# Designing a nanobody against a Streptomyces SCP domain-containing protein

Target sequence: MLLAFLSCAPPARAGRPASSSPAGGDAVVAGLNQLRAGAGCAAVRLRASLRRAAQGHSSDMAAHRHLTHTGTDGSAPQDRMRTAGYRPVATGEVIEVGPAGADAAVAEWMAGPPHRAILLTCRYTDAGVGRTDSPDGAWWTLDLASRGCRPPSAGNCRTEKRRCACGAGGRRDG

Starting nanobody (both chains are numbered sequentially, with no antibody numbering scheme): DVQLQESGGGLVQAGGSLRLSCAASGSISSFKAVGWWRQAPGKEREFVARITKYGAIYLADSVKGRFTISIDSAENTLALQMNRLKPEDTAVYYCFAVDQRIYWGQGTQVTVSS

Co-folded model of the target and the binder:
Amino acid sequence: MLLAFLSCAPPARAGRPASSSPAGGDAVVAGLNQLRAGAGCAAVRLRASLRRAAQGHSSDMAAHRHLTHTGTDGSAPQDRMRTAGYRPVATGEVIEVGPAGADAAVAEWMAGPPHRAILLTCRYTDAGVGRTDSPDGAWWTLDLASRGCRPPSAGNCRTEKRRCACGAGGRRDG
Amino acid sequence: DVQLQESGGGLVQAGGSLRLSCAASGSISSFKAVGWWRQAPGKEREFVARITKYGAIYLADSVKGRFTISIDSAENTLALQMNRLKPEDTAVYYCFAVDQRIYWGQGTQVTVSS
């Protein structure tokens, strides 16, 4: 009997990340950046380090079925960002379980005032998105952050065109 | 540790109405979101309706204009009012609630005869 319905070749094991997708992260950030532009904020940029931090947290939440900002290792969002190689001076994180797509996830965060405030904080410059699918739906993490400036070692700033000024503040809201 | 218990399912003629209720062992208004999914025989679960603690309501396109979701804080229940029922609404309806965890009820059968 040829009842081998190709159960021996599930595509999920073909070297793809566990349901994570750069396209999913692109869609969240594209939707977010439209909303940020409407609020007068600069667009955030996707960062591989923030994606690693956010994806790890989504997988942690899905594996333990626990919707919380604190990782099972006790980590806060900024700890995960630092471990992934991003050194934030400002951070925000929004999480959710259930929405089937990027548009729905962003819409639900925007409907809640605390989450909306995080999404529309203009000082964030960088983002990372995590998604892990489960029987409970998708587990989403959006990490937002900005980096500080590092002073030049010789006290020399080579050009005034750099966004990070020596000894000066970073970007301002508004 | 949160328990959800559905009631109000049954058999109804096409065009009829049913009201489903979901009782929670904790305060239903304290969840981040509560709602309903359904599963027809041989099909995957499908989203029906969701209400957030901030009052935002989401309905599947297939039920918009026919179904209404609401919370009764005094009775501590979630309700789904289902009007103008169609045979394709036949399914087991599951209540869910989200806080730091996601909780599912056991389901209640809705059968719509043509």
């Amino acid at each position: 009997m040829l009842l081998a319905f190709l159960s021996c070749a599930p595509p999920a094991r073909a070297g793809r990340p566990a349901s994570s997708s750069p396209a999913g992260g692109d869609a969240v950030v594209a939707g977010l950046n439209q909303l940020r532009a409407g609020a007068g904020c600069a667009a955030v940029r996707l960062r591989a380090s923030l994606r690693r931090a956010a994806q790890g947290h989504s997988s942690d939440m899905a594996a333990h079925r626990h919707l919380t900002h604190t990782g099972t290792d006790g980590s806060a969002p900024q700890d995960r960002m630092r471990t992934a190689g991003y050194r934030p001076v400002a951070t925000g994180e929004v999480i959710e379980v259930g929405p089937a797509g990027a548009d729905a996830a962003v819409a639900e965060w925007m409907a809640g005032p605390p989450h909306r405030a995080i999404l529309l904080t203009c000082r964030y410059t960088d983002a990372g998105v995590g998604r892990t699918d489960s029987p409970d739906g998708a587990w989403w993490t959006l990490d937002l952050a900005s980096r500080g400036c590092r002073p030049p070692s010789a006290g020399n700033c080579r050009t005034e065109k750099r966004r990070c000024a020596c000894g000066a503040g970073g970007r301002r809201d508004g | 540790d949160v328990q959800l218990q559905e009631s109000g399912g049954g058999l109804v003629q096409a065009g009829g109405s049913l009201r489903l209720s979901c009782a929670a062992s904790g305060s239903i208004s304290s969840f981040k979101a509560v709602g309903w999914w359904r599963q027809a025989p041989g099909k995957e679960r499908e989203f029906v309706a969701r209400i957030t603690k901030y009052g935002a309501i989401y309905l599947a396109d297939s039920v918009k204009g026919r179904f209404t979701i609401s919370i009764d804080s005094a009775e501590n229940t979630l309700a789904l009012q289902m009007n103008r029922l169609k045979p394709e609404d036949t399914a087991v309806y599951y209540c869910f609630a989200v806080d730091q965890r996601i909780y599912w009820g056991q389901g209640t059968q809705v059968t719509v005869s043509s």

All structures and outcomes here come from computation, not from experiment.

## Tyr58Asn/Ile102Thr

Problem: How do smaller, polar residues fare at these CDR2 and CDR3 positions?

Solution: The mutant underperforms the starting design in silico. Originally, Tyr58 rests against the target's Glu108 and Ile102 against its Asp136. The mutant cannot be placed reliably, so lost packing is only a possible explanation.

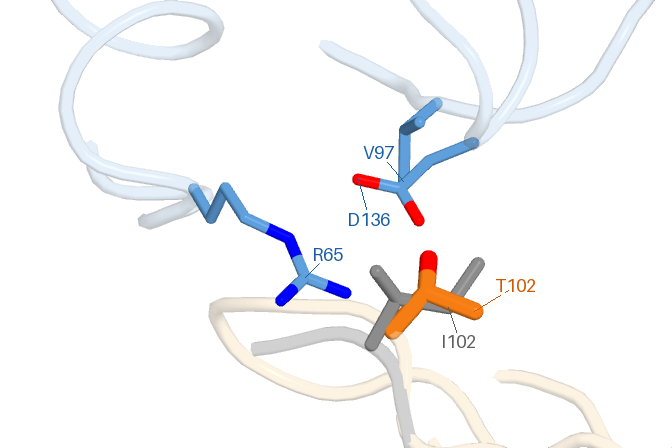
Ile102Thr overlaid on the earlier pose near target Arg65, Val97 and Asp136, with the old side chain gray, the new one orange and target residues blue. Each close-up shows one of several predicted models, with close polar atoms joined by dashes; the description keeps to bonds found in a majority of the models.

## Arg50Lys

Problem: Can one positive side chain replace another in CDR2?

Solution: In silico, Arg50Lys underperforms the starting design. Arg50 forms salt bridges with the target's Glu96 and Glu108 and hydrogen-bonds to its Val97 backbone. Lysine yields no dependable pose, suggesting that this site needs arginine's broad, forked guanidinium group as well as its charge.

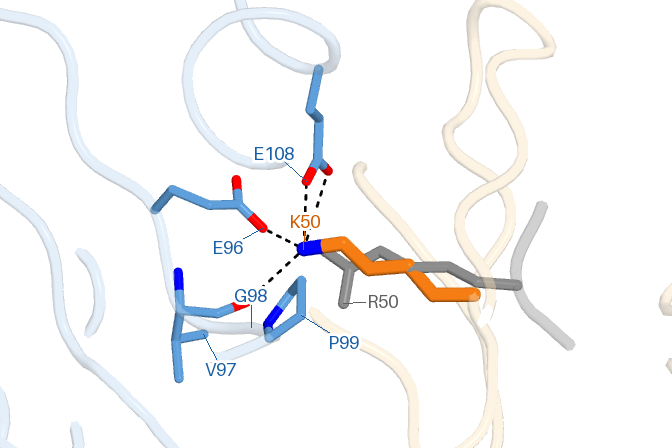
Arg50Lys with target Glu96, Val97, Gly98, Pro99 and Glu108.

## Tyr54Leu/Val98Met

Problem: What happens with leucine in CDR2 and methionine in CDR3?

Solution: This pair underperforms the starting design in silico. Tyr54 lies against the target's Gly112, Pro113 and Pro114, and Val98 meets its Val97. Aromatic rings often stack well on proline, which leucine cannot mimic, but the mutant's pose is uncertain and either mutation could be responsible.

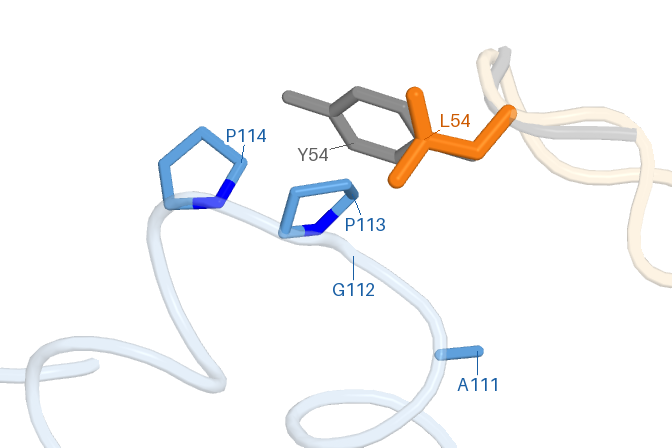
Tyr54Leu overlaid on the earlier pose, beside target Ala111, Gly112, Pro113 and Pro114.

## Asp99Gly/Ile102Thr

Problem: What does trimming two CDR3 side chains do?

Solution: The mutant underperforms in silico, leaving the starting design as the running best. Asp99 only grazes the target's Leu67, while Ile102 leans on its Asp136. No convincing pose emerges. Glycine may loosen the loop, or threonine may offer too little nonpolar surface.

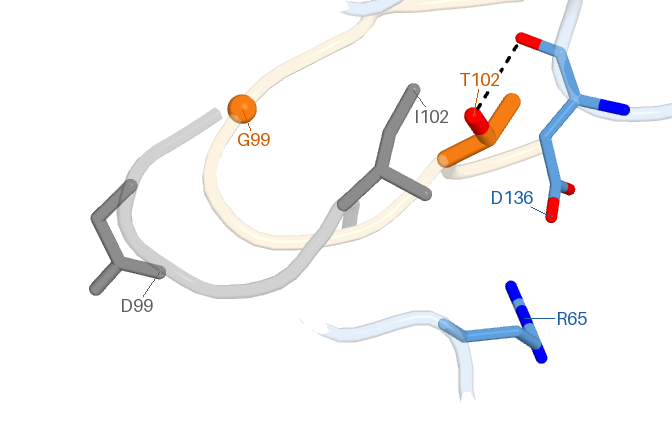
Asp99Gly/Ile102Thr with target Arg65 and Asp136.

## Gln100Glu/Arg101Tyr

Problem: How does the design respond to changing these CDR3 neighbors?

Solution: It outperforms the starting design by a wide margin in silico and becomes the running best. Glu100 keeps the backbone-to-backbone hydrogen bond that Gln100 makes with the target's Leu67. Tyr101, like the arginine, packs against the target's His66, but also hydrogen-bonds to it. Both mutations make the loop more negative, which may suit the target's nearby Arg65. Their individual shares are unknown.

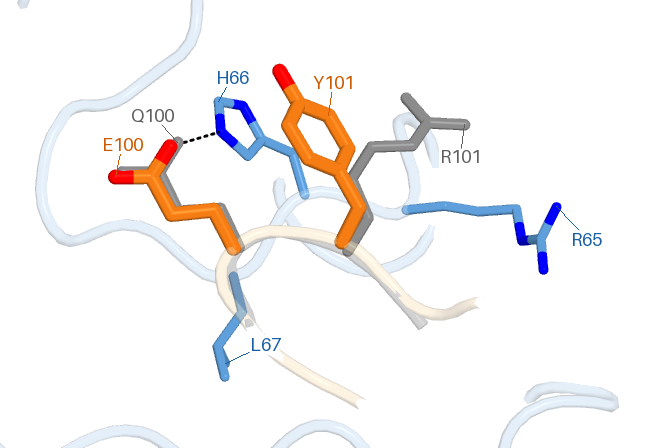
Gln100Glu/Arg101Tyr with target Arg65, His66 and Leu67.

## Val98Ile/Tyr101Val

Problem: How do two branched, nonpolar replacements fare in CDR3?

Solution: In silico, they heavily underperform the running best. Ile98 preserves valine's contact with the target's Val97. Val101 still touches the target's His66 but cannot supply tyrosine's hydrogen bond. That loss is the likelier cause, and a new contact between the binder's Tyr58 and the target's Ala104 does not make up the difference.

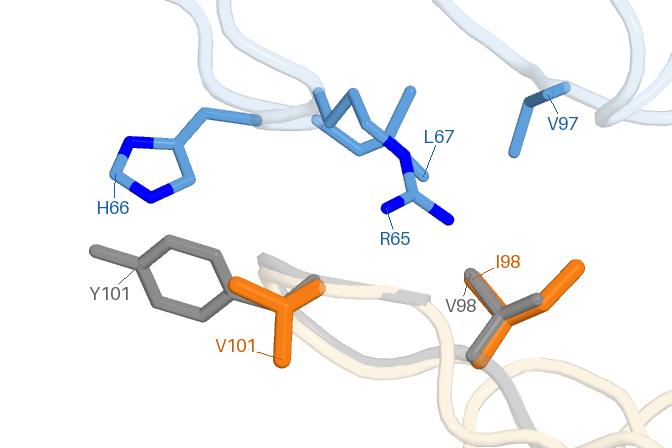
Val98Ile/Tyr101Val with target Arg65, His66, Leu67 and Val97.

## Ser29Pro/Tyr58Arg

Problem: What follows from proline in CDR1 and arginine in CDR2?

Solution: The mutant underperforms badly in silico. In the running best, Ser29 has no lasting target contact, while Tyr58 packs against the target's Glu108 and hydrogen-bonds to its backbone. Arginine might seem a natural partner for glutamate, yet no reliable pose results. Proline could also be distorting CDR1.

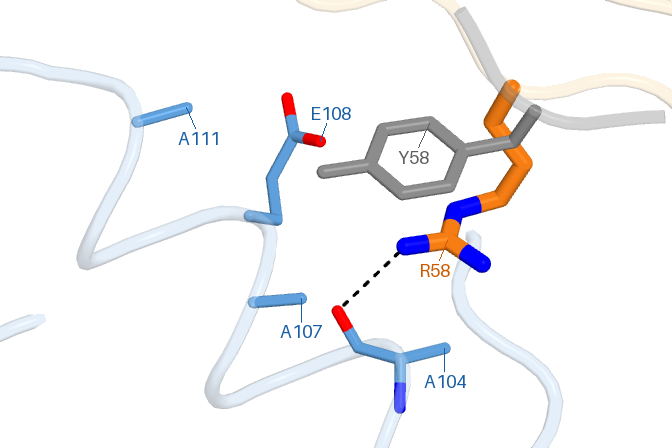
Tyr58Arg with target Ala104, Ala107, Glu108 and Ala111.

## Tyr58Asn/Glu100Ile

Problem: What is the effect of asparagine in CDR2 alongside isoleucine in CDR3?

Solution: The combination underperforms the running best in silico. Asn58 loses tyrosine's hydrogen bond and only brushes the target's Ala104 and Glu108, probably because it is too short. Ile100 retains the backbone bond to the target's Leu67. Elsewhere in the binder, Ala56 gains contact with Glu108, but Tyr101 loses its hydrogen bond to His66, so both loops may contribute.

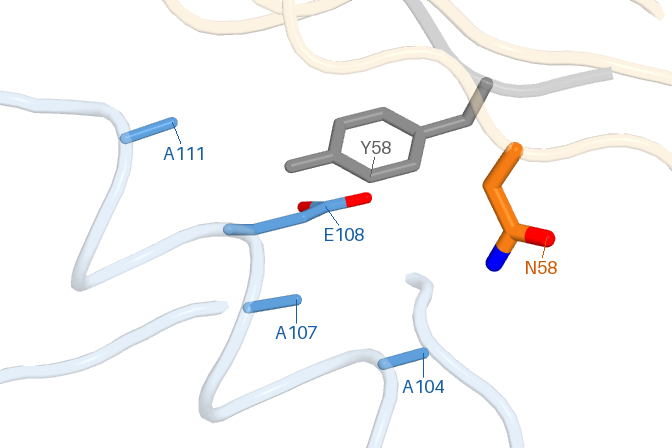
Tyr58Asn with target Ala104, Ala107, Glu108 and Ala111.

## Tyr54His

Problem: Can a different ring stand in at this CDR2 position?

Solution: Histidine underperforms tyrosine by a large margin in silico. In the running best, Tyr54 covers the target's Gly112 and Pro113, whereas the mutant has no trustworthy pose. A smaller, more polar ring is probably a poor match for this largely nonpolar patch.

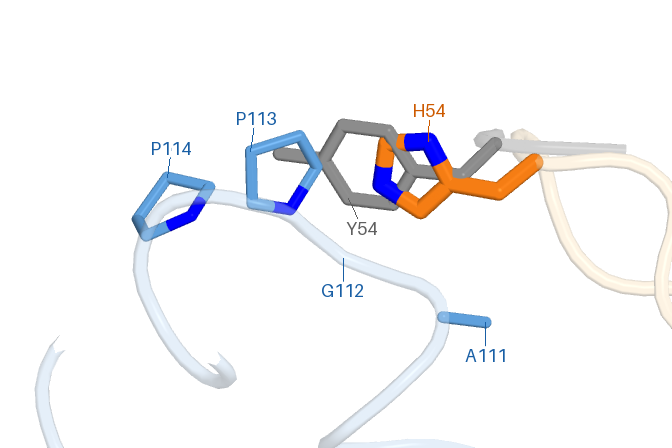
Tyr54His with target Ala111, Gly112, Pro113 and Pro114.

## Ala56Leu

Problem: What does a larger nonpolar side chain do here in CDR2?

Solution: Ala56Leu outperforms the running best in silico and takes its place. Alanine scarcely reaches the target's Ala111, but leucine nestles against Ala107, Glu108 and Ala111, plausibly burying more of this helix face. The binder's Lys32 and Arg50 gain contacts with target Leu67 and Gly98, respectively, and its Tyr58 moves its hydrogen bond from the backbone of Glu108 to that of Ala104.

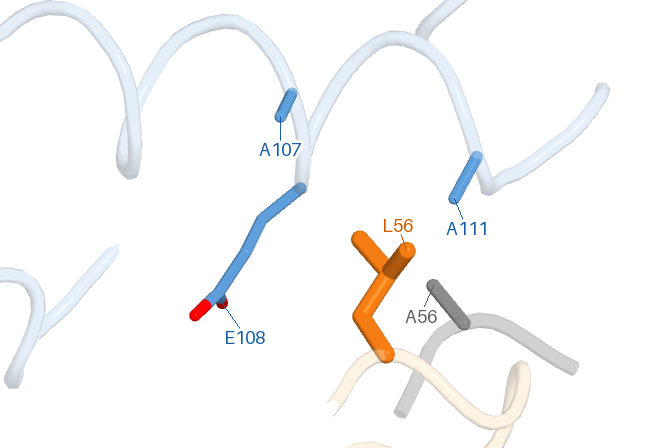
Ala56Leu with target Ala107, Glu108 and Ala111.

## Tyr58Arg/Tyr101Arg

Problem: What if arginine replaces a tyrosine in both CDR2 and CDR3?

Solution: The double mutant severely underperforms the running best in silico. Tyr58 packs against and hydrogen-bonds to the target's Ala104, and Tyr101 does the same with its His66. The mutant cannot be positioned with confidence, so the effects of disturbing these anchors cannot be separated.

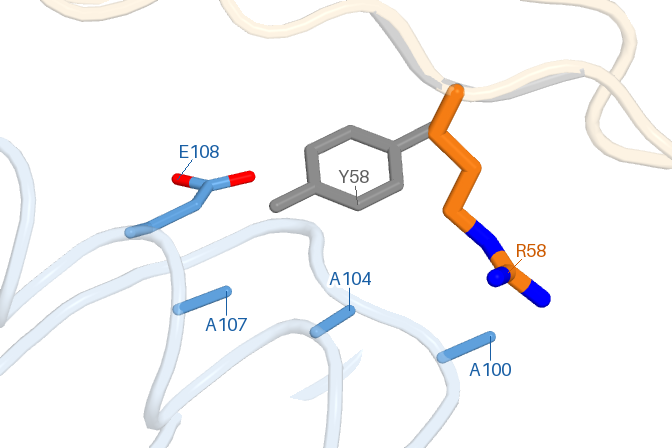
Tyr58Arg overlaid on the earlier pose, beside target Ala100, Ala104, Ala107 and Glu108.

## Tyr54Phe

Problem: Does this CDR2 tyrosine's hydroxyl matter?

Solution: Without it, the design underperforms the running best in silico. Phenylalanine covers the same target residues, Ala111, Gly112 and Pro113, and the binder's Trp104 even gains packing against target Asp136. The hydroxyl appears to help, though the contacts do not show how.

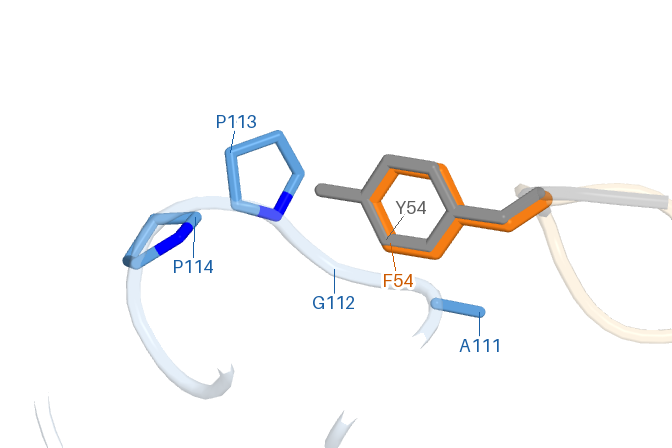
Tyr54Phe with target Ala111, Gly112, Pro113 and Pro114.

## Leu56His/Tyr58Trp

Problem: How does CDR2 handle histidine and tryptophan together?

Solution: The mutant roughly matches the running best in silico and is not carried forward. His56 keeps leucine's contacts with target Ala107 and Ala111, while Trp58 covers Ala104 and Ala107 without tyrosine's hydrogen bond. Neither packs against Glu108 any longer, and the binder's Lys32 and Arg50 lose touch with Leu67 and Gly98. Broad rings on the helix alanines may offset these losses.

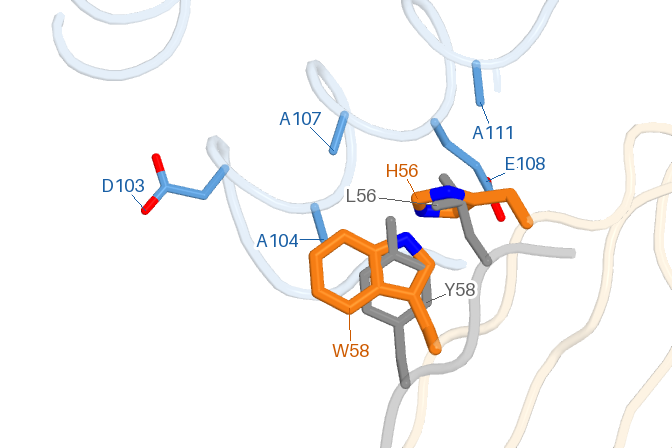
Leu56His/Tyr58Trp with target Asp103, Ala104, Ala107, Glu108 and Ala111.

## Thr52Ile/Tyr101Arg

Problem: What comes of isoleucine in CDR2 with the original arginine back in CDR3?

Solution: In silico, this mutant greatly underperforms the running best. Ile52 meets the target's Glu108 just as threonine does. Arg101, however, loses tyrosine's hydrogen bond and only skims target Arg65 and His66, perhaps repelled by Arg65. The binder's Lys32 also leaves Leu67, while Trp104 gains packing on Asp136. Position 101 is the likelier cause, though it is not isolated.

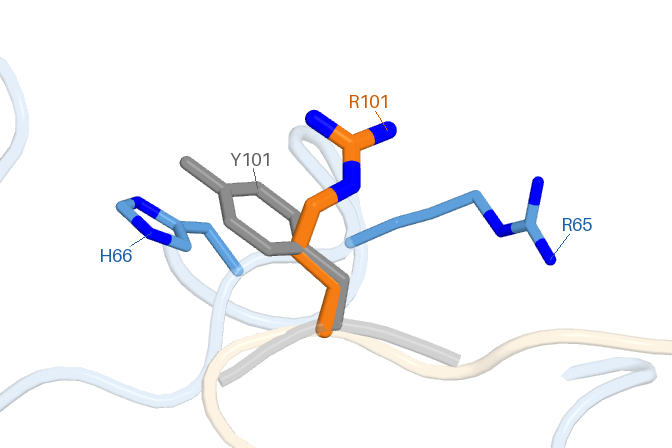
Tyr101Arg with target Arg65 and His66.

## Tyr58Gln/Val98Ile

Problem: How does glutamine in CDR2 fare with isoleucine in CDR3?

Solution: The pair outperforms the running best in silico and replaces it. Like tyrosine, Gln58 packs against target Ala104 and Glu108 and hydrogen-bonds to the Ala104 backbone, apparently having the reach that asparagine lacks. Ile98 stays on target Val97, while the binder's Lys32 loses contact with Leu67. The contacts do not explain the gain or assign it to either mutation.

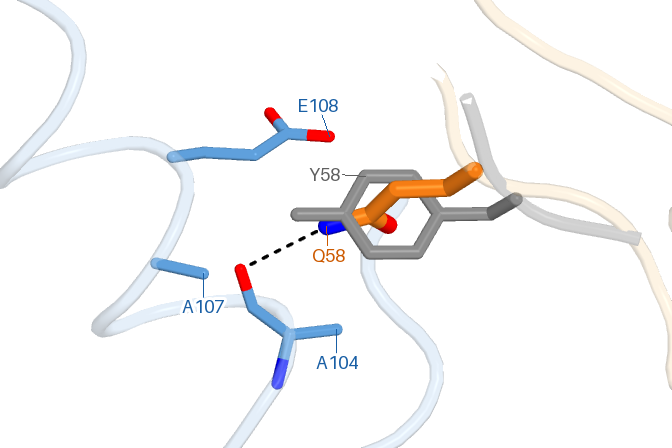
Tyr58Gln with target Ala104, Ala107 and Glu108.

## What this target wants from a binder

The best design overall carries Ala56Leu/Tyr58Gln/Val98Ile/Gln100Glu/Arg101Tyr. It far outperforms the starting design in silico, and its interface is predicted with confidence.

Final sequence: DVQLQESGGGLVQAGGSLRLSCAASGSISSFKAVGWWRQAPGKEREFVARITKYGLIQLADSVKGRFTISIDSAENTLALQMNRLKPEDTAVYYCFAIDEYIYWGQGTQVTVSS

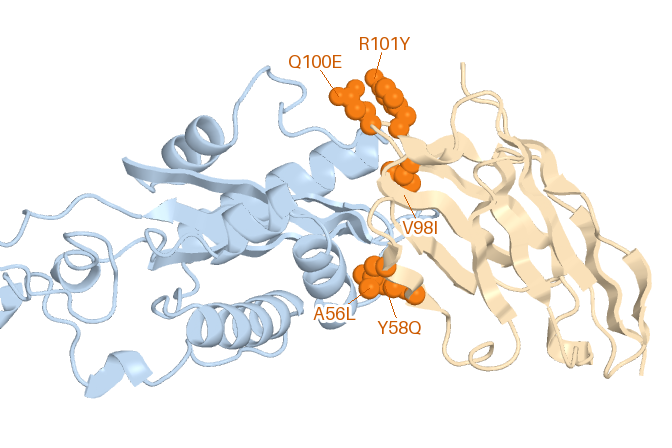
The final complex, with the target pale blue, the binder pale orange and side chains that differ from the start as orange spheres.

In the binder's CDR2, the predictions favor arginine at 50 to bridge target Glu96 and Glu108, and tyrosine at 54 over Gly112 and Pro113. Along the target's helix, with the binder's Thr52 against Glu108, they favor a side chain larger than alanine at 56, such as leucine. Position 58 appears to need an uncharged residue long enough to reach the helix: glutamine features in the best design, and tyrosine and tryptophan also seem to fit.

In CDR3, the predictions favor tyrosine at 101 to pack against and hydrogen-bond to target His66, beside Glu100, whose backbone pairs with target Leu67. Branched nonpolar residues suit 98 and 102, with Ile98 on target Val97 and Ile102 on Val97, Asp136 and Trp139. The framework completes the modelled interface, as Trp37 rests on target Asp136 and Gly137 and Trp104 hydrogen-bonds to Asp136.

The predictions argue against lysine at 50 and histidine or phenylalanine at 54. More tentatively, since these appear only alongside other mutations, they disfavor leucine at 54, asparagine or arginine at 58, valine or arginine at 101, and threonine at 102.